The target is a bacterial glutaredoxin domain-containing protein.

Target sequence: MEFLLFTYPNCPKCEELKKYLKETNFEGQECSLVLKESKIKIREFLKFIKRDDKGAVIIPTLILQEDGQAVAVLNNREELEDWLRSRA

Starting nanobody, numbered sequentially along the chain: QVKLQESGGGLVQPGGSLRLSCASSVPLSDLIEMGWYRQAPGKQRELVAGIIFPKFPIYADSVKGRFTISRDDAKNTVFLQMNSLTTEDTAVYYCNADSLSRRDEGDYWGQGTQVTVSS

Structure prediction before any mutation:
Amino acid sequence: MEFLLFTYPNCPKCEELKKYLKETNFEGQECSLVLKESKIKIREFLKFIKRDDKGAVIIPTLILQEDGQAVAVLNNREELEDWLRSRA
Amino acid sequence: QVKLQESGGGLVQPGGSLRLSCASSVPLSDLIEMGWYRQAPGKQRELVAGIIFPKFPIYADSVKGRFTISRDDAKNTVFLQMNSLTTEDTAVYYCNADSLSRRDEGDYWGQGTQVTVSS
Repeated sequence: MEFLLFTYPNCPKCEELKKYLKETNFEGQECSLVLKESKIKIREFLKFIKRDDKGAVIIPTLILQEDGQAVAVLNNREELEDWLRSRA
Repeated sequence: QVKLQESGGGLVQPGGSLRLSCASSVPLSDLIEMGWYRQAPGKQRELVAGIIFPKFPIYADSVKGRFTISRDDAKNTVFLQMNSLTTEDTAVYYCNADSLSRRDEGDYWGQGTQVTVSS
């Protein structure tokens, strides 16, 4: 299982999710959206990215991948916890 | 290669509104993203809002719900509508763009426009 975690600075929910991911066996990387490379990378997932009621991208966005395929798009610790329980 | 021109800053009372504009010298379709950063005295420059092409706005938590980023492709311009302003919003606001050009050459900045929120 590999992850991509899209974040930006000064984001408490991003920090919470990062801490929880370290408790998993998942490998992956943080993609900070102040970096050009991350802005390019997130464009690969735009059709999957969740948006709030005003159309804004919900940050953080966690993409979980198996064998190069996205299997989950999650936005907070609770959703990740629920997803892990459903797979147990 | 990309020239950015900000306008719309000024002095406003708490609770007031301002609208910032950033005109690009190139079509917005040539860009990966345009956005706004701000720098208050003694602080580091921080992200305020961005719009990833084609239509994906992103907001810092501190401005979410109060600020709205939008675009006008015909004018090559991005706007930041700033409502419910507080003294914490006082800063120089900079427009930024990342282009589709080479990775190393990508980011461009405007000159900055001062926003001052004071009673």

The structures and binding effects described here may be plausible, but all are computed rather than measured.

The predicted verdict on D98Q is roughly unchanged binding. The binder's Asp98, in CDR3, rests against target Lys36 and forms a salt bridge with Lys39. Glutamine removes the charge, yet no penalty emerges, and the modelled pose is too uncertain to show why. The starting design stays.

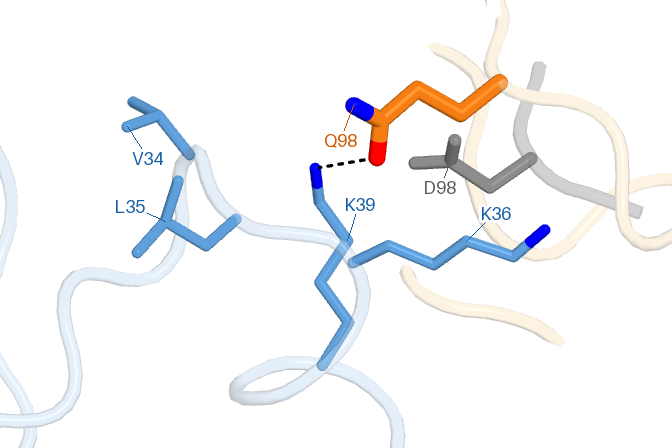
D98Q beside target Lys36 and Lys39, with the old side chain gray, the new one orange and target residues blue. These views use one predicted model apiece and draw its polar contacts as dashes; a bond that most other predictions lack is treated as absent in the text.

Y59L on the binder takes predicted binding down from the start. Tyr59, in CDR2, touches target Ala56 and makes a backbone hydrogen bond to Tyr8. The leucine variant cannot be placed reliably, but the tyrosine side chain may offer a fit that a shorter, branched one lacks. Tyr59 is kept.

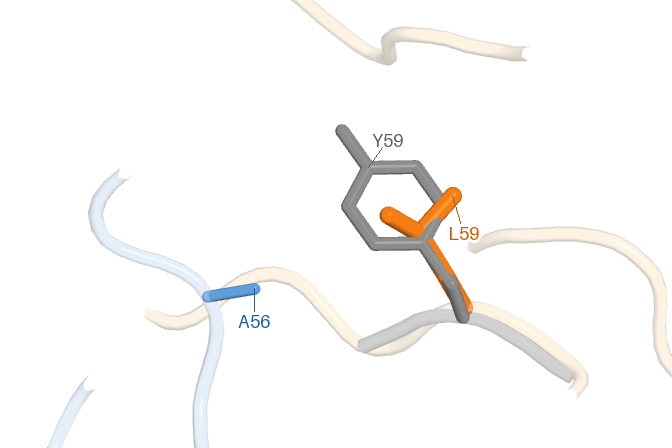
Y59L near target Ala56, with the variant overlaid on the earlier pose.

For this binder, combining I52L, P54W, Y59L and G106R is predicted to hinder binding. Beforehand, Ile52 in CDR2 lies against target Arg43, Pro54 has no consistent partner, and Gly106 in CDR3 only grazes target Lys36. The new pose is uncertain. Since Y59L is unfavorable alone, the other changes cannot be judged, and none is kept.

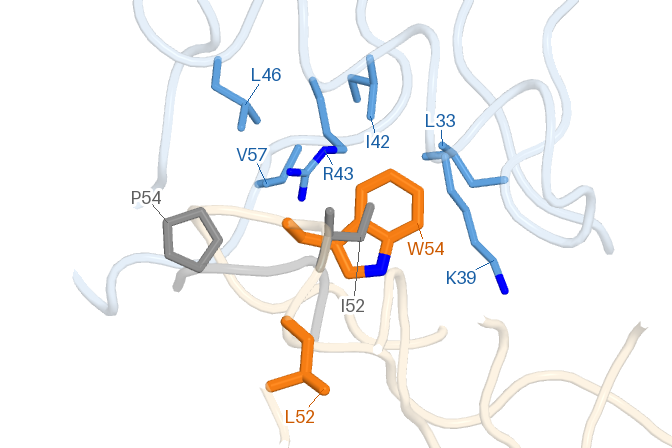
P54W and I52L overlaid on the earlier pose, near target Lys39, Ile42, Arg43 and Leu46.

The computed verdict on K55W, P57I, Y59K and S99Q is reduced binding. All four original residues make backbone hydrogen bonds: binder Lys55 to target Arg51, Pro57 to Val57, Tyr59 to Tyr8, and Ser99 to Lys36. New side chains can disturb such bonds by shifting a loop, but there is no dependable pose to check. The start remains the best design so far.

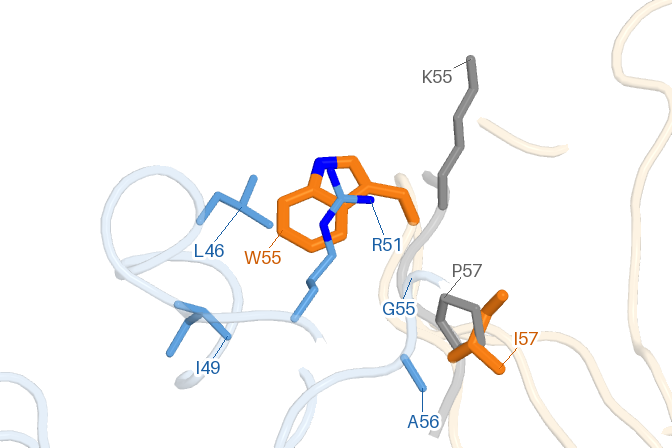
P57I and K55W near target Leu46, Ile49, Arg51 and Ala56.

With I32V, K55E, F56L and P57L on the binder, predicted binding rises sharply. Position 55 trades its backbone hydrogen bond to target Arg51 for a salt bridge, putting an acid where a positive charge faced another. Binder Phe56 touches target Leu46, Arg51 and Val57, whereas Leu56 sits among Ile42, Leu46 and Val57, all hydrophobic. Binder Leu57 preserves the main-chain hydrogen bond with target Val57, and in CDR1, Val32 keeps target Ile40 while exchanging Lys36 for Lys39.

Nearby, binder Ile52 gains target Ile42 and binder Pro54 gains Leu46. Better charge pairing and hydrophobic fit are likely explanations, though no single change can take the credit. All four are carried forward.

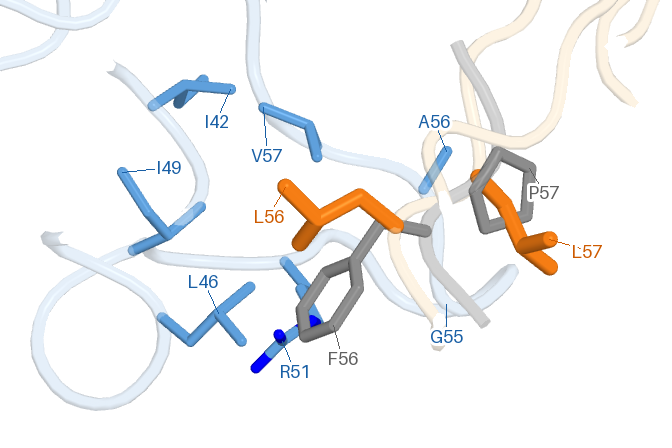
F56L and P57L beside target Ile42, Leu46, Arg51 and Val57.

For this binder, D98E is expected to help binding. Like aspartate, glutamate touches target Lys36 and forms a salt bridge with Lys39. In CDR2, Leu57 gains target Gly55, while Ile52 loses target Arg43 and Leu56 loses target Val57. The extra methylene may let the acid reach its partner more comfortably, although the contacts do not settle this. Glu98 joins the best design so far.

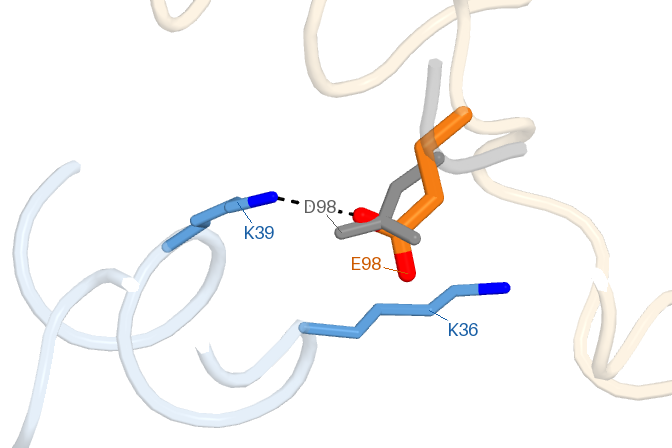
D98E beside target Lys36 and Lys39.

The modelled verdict on R102P is greatly reduced binding. The binder's Arg102, in CDR3, forms a salt bridge with target Glu37, whereas proline finds no lasting contact. Binder Ser101 and Asp104 also lose their backbone hydrogen bonds to target Lys36, and a few contacts gained elsewhere do not compensate. Proline probably both removes a useful charge and bends the loop unfavorably, so Arg102 stays.

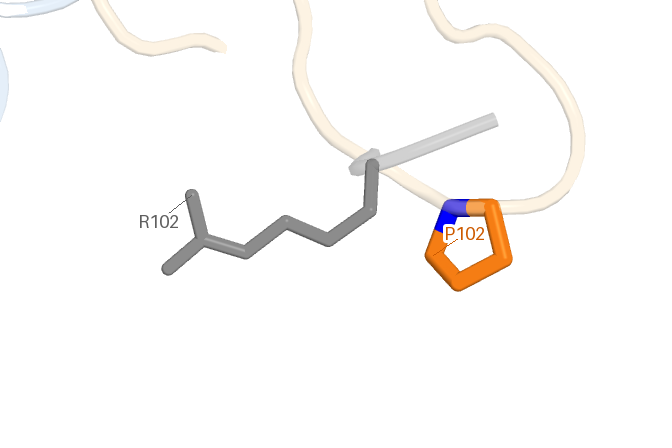
R102P, with the old binder overlaid on the new pose and no target residue near enough to draw.

Putting S99P, S101D, D104Y and G106N on the binder moves predicted binding up. Positions 99, 101 and 104 all keep their backbone hydrogen bonds to target Lys36, and position 106 has no stable contact before or after. The new contact is between binder Leu100 and target Ile40. Pro99 may steady CDR3, and Asp101 may suit the nearby lysine, but their effects cannot be separated. This variant becomes the best design so far.

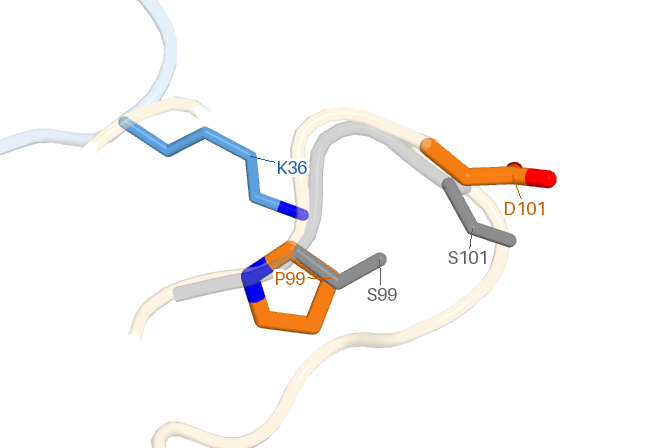
S99P and S101D beside target Lys36.

For this updated binder, R102P is predicted to hinder binding. Arg102 now lies against target Glu37 and Ile40 as well as forming the Glu37 salt bridge, while proline merely brushes Lys36. A loss in both versions of CDR3 suggests that arginine's reach and charge are useful here, though proline's rigidity may contribute. The change is dropped.

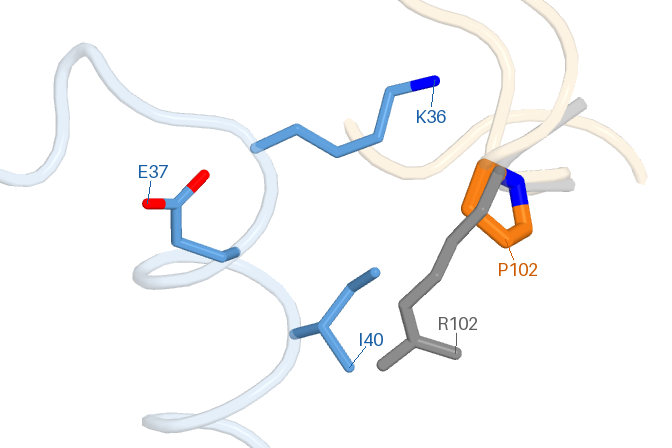
R102P near target Lys36, Glu37 and Ile40.

The predicted verdict on V32P is much weaker binding. Binder Val32 rests against target Lys39, and the proline variant has no trustworthy pose. Proline is similar in size but restricts the backbone and lacks an amide hydrogen, so a distorted CDR1 is a reasonable guess. Val32 remains.

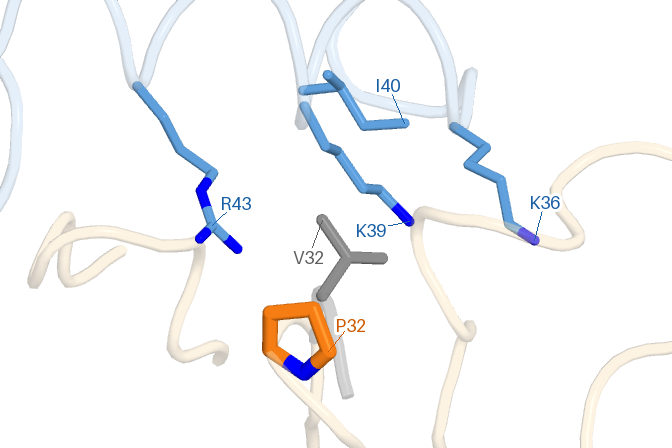
V32P overlaid on the earlier pose, near target Lys36, Lys39, Ile40 and Arg43.

Y59K, L100V, D101L and Y104N on the binder send computed binding far below the best design so far. Binder Tyr59 touches target Ala56, Leu100 lies against Ile40 and Arg43, and Asp101 and Tyr104 make backbone hydrogen bonds to Lys36. The changes shorten a hydrophobic side chain and add net positive charge against a lysine-rich surface. Either could hurt, but the pose is unresolved. All are discarded.

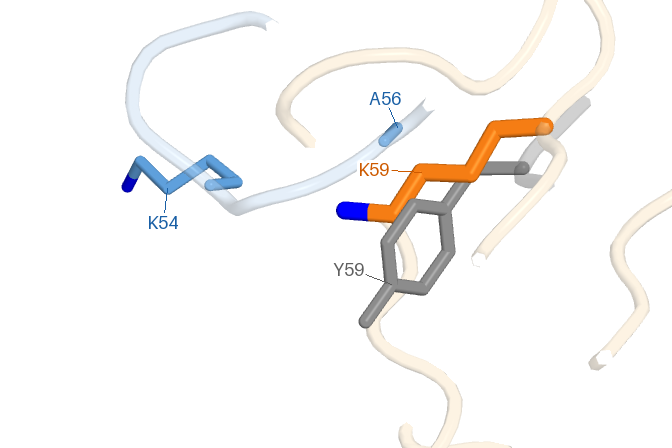
Y59K near target Lys54 and Ala56.

For this binder, V32I, I58L, D101S and R102P together are expected to hinder binding. Binder Ile32 extends its contacts from target Lys39 to Lys36, Ile40 and Arg43. Position 58 moves from skimming target Tyr8 and Val57 to touching Ile59, and Ser101 keeps the backbone hydrogen bond to target Lys36. However, Pro102 gives up the target Glu37 salt bridge, Leu100 loses target Ile40, and Pro54 loses target Arg43. R102P alone could explain the decline, and the set is not kept.

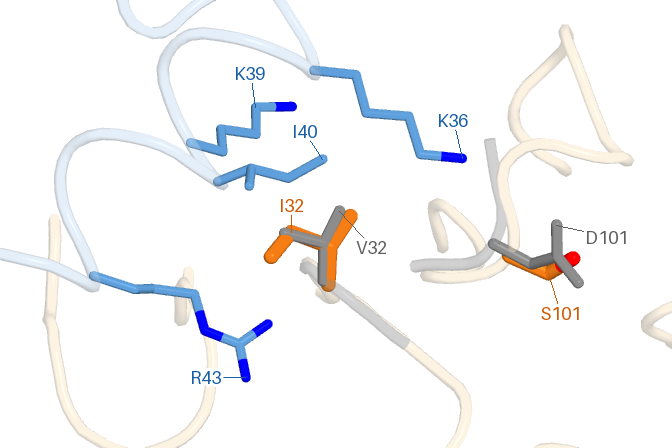
V32I and D101S near target Lys36, Lys39, Ile40 and Arg43.

The modelled verdict on V32L, L56I, Y59F and D101N is a large loss of binding. Binder Leu32 adds target Lys36, Ile40 and Arg43 to its contacts, and Ile56 adds Arg43 and Val57 to Ile42, Leu46 and Ile49. Phe59 and Asn101 keep their predecessors' partners. Meanwhile, binder Pro54 leaves target Arg43, and framework Lys64 loses both its salt bridge with target Asp52 and its contact with Lys54. Extra contacts need not mean a better fit, since they may displace others. The variant is set aside.

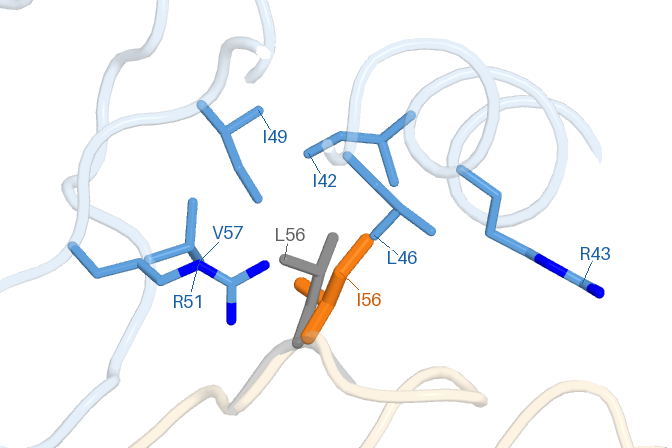
L56I among target Ile42, Arg43, Leu46, Ile49 and Val57.

With E33D, F53E, L56F and L100V on the binder, predicted binding falls steeply. The changes shorten the acid paired with target Lys39, replace the aromatic residue whose backbone bonds to target Arg43, and reshape the binder's hydrophobic contacts at target Leu46 and Ile40. With no reliable pose, the cause stays open, and none is retained.

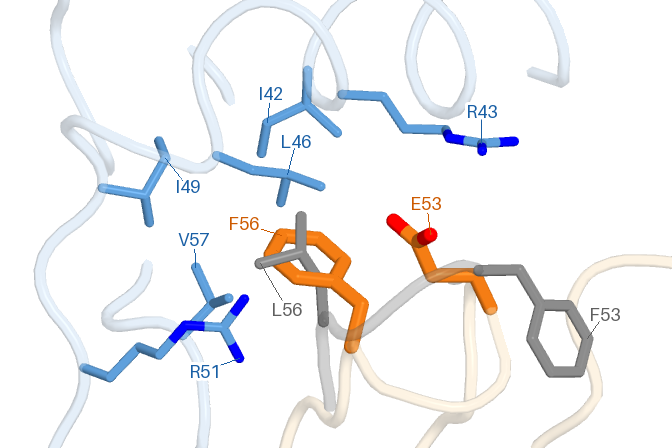
L56F and F53E near target Ile42, Arg43, Leu46 and Ile49.

For this binder, F53V is predicted to hinder binding. Valine preserves the backbone hydrogen bond to target Arg43, but neighboring Pro54 loses touch with that arginine, while binder Val32 gains target Lys36 and Ile40. The phenylalanine ring may help position CDR2 even though its direct interaction uses the backbone. Phe53 stays.

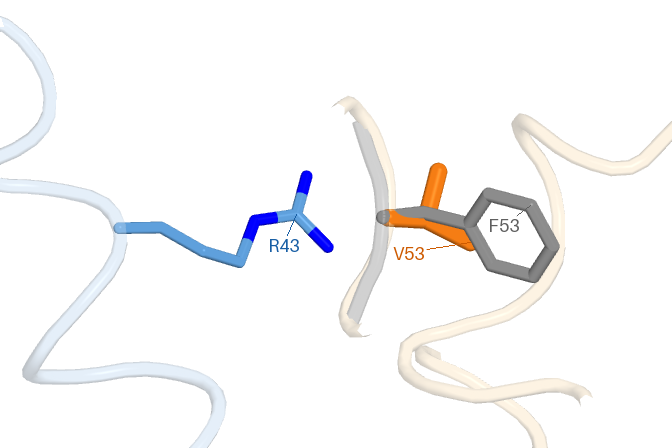
F53V beside target Arg43.

The computed verdict on L57D, Y59F, E98R and R102S is severely reduced binding. Binder Leu57 normally touches target Gly55 and bonds to the Val57 main chain, while Tyr59 meets Ala56. E98R sets a positive charge where the binder pairs with target Lys39, and R102S removes the charge paired with target Glu37. Poorer charge matching is a plausible cause, though the pose is uncertain. These changes are left behind.

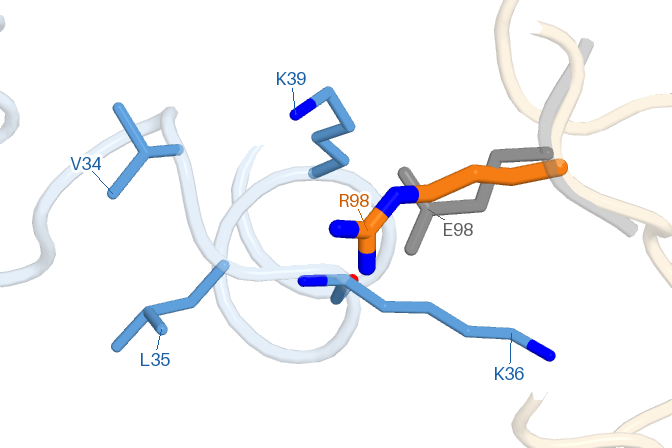
E98R near target Lys36 and Lys39.

I52F, L56S, L100M and D101E on the binder bring predicted binding well down. Binder Ile52 touches target Lys39, Leu100 meets Ile40 and Arg43, and Asp101 bonds to Lys36. Serine at 56 is small and polar, seemingly a poor match for target Ile42, Leu46 and Ile49, but without a credible pose it cannot be singled out. The best design so far stands.

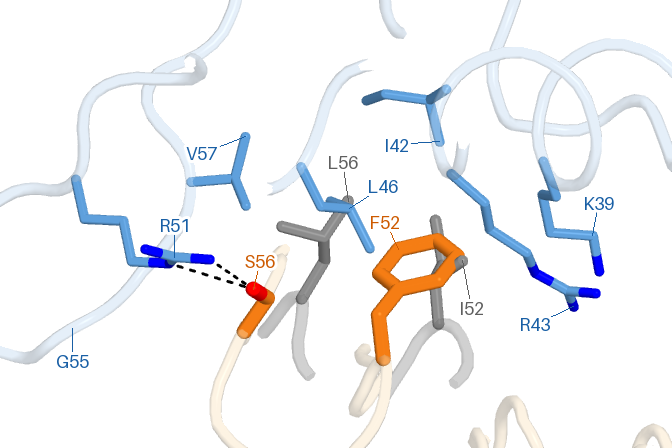
L56S and I52F near target Lys39, Ile42, Arg43 and Leu46.

For this binder, D101Y is expected to hinder binding. Asp101 makes a backbone hydrogen bond to target Lys36, which tyrosine hardly reaches. Binder Arg102 also loses its salt bridge with target Glu37 and Pro54 loses target Arg43, although Val32 gains target Lys36. The bulky ring probably shifts CDR3, spoiling its neighbor's interaction as well as its own. Asp101 is kept.

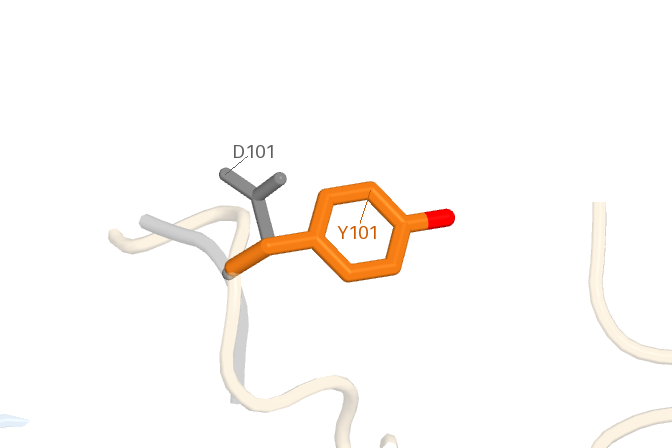
D101Y, with no target residue close enough to be shown.

The best design overall carries I32V, K55E, F56L, P57L, D98E, S99P, S101D, D104Y and G106N. Its modelled interface is confident, and it is predicted to bind far better than the start.

Final sequence: QVKLQESGGGLVQPGGSLRLSCASSVPLSDLVEMGWYRQAPGKQRELVAGIIFPELLIYADSVKGRFTISRDDAKNTVFLQMNSLTTEDTAVYYCNAEPLDRRYENDYWGQGTQVTVSS

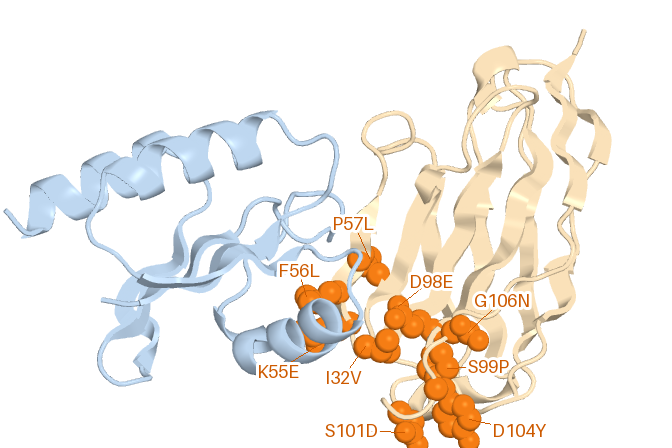
The final complex, with the target pale blue, the binder pale orange and side chains that differ from the start as orange spheres.

Against this target, the predictions favor matched charges around well-fitted hydrophobic contacts. Binder Glu33 and Glu98 pair with target Lys39, Glu55 with Arg51, Arg102 with Glu37, and Lys64 with Asp52. Single changes support glutamate over aspartate at 98 and arginine over proline at 102, while the other pairings rest on the structures and combined changes.

The favored CDR2 sets Leu56 against target Ile42, Leu46 and Ile49, with binder Leu57 bonding to the main chain of target Val57. It prefers phenylalanine to valine at 53 and tyrosine to leucine at 59. The favored CDR3 places Leu100 against target Ile40 and Arg43, and holds target Lys36 through backbone hydrogen bonds from binder positions 99, 101 and 104.

The predictions argue against proline at binder positions 32 and 102 and a bulky ring at 101. Less certainly, they discourage positive charge at 98, a small polar residue at 56, and added contacts that come at the cost of existing salt bridges.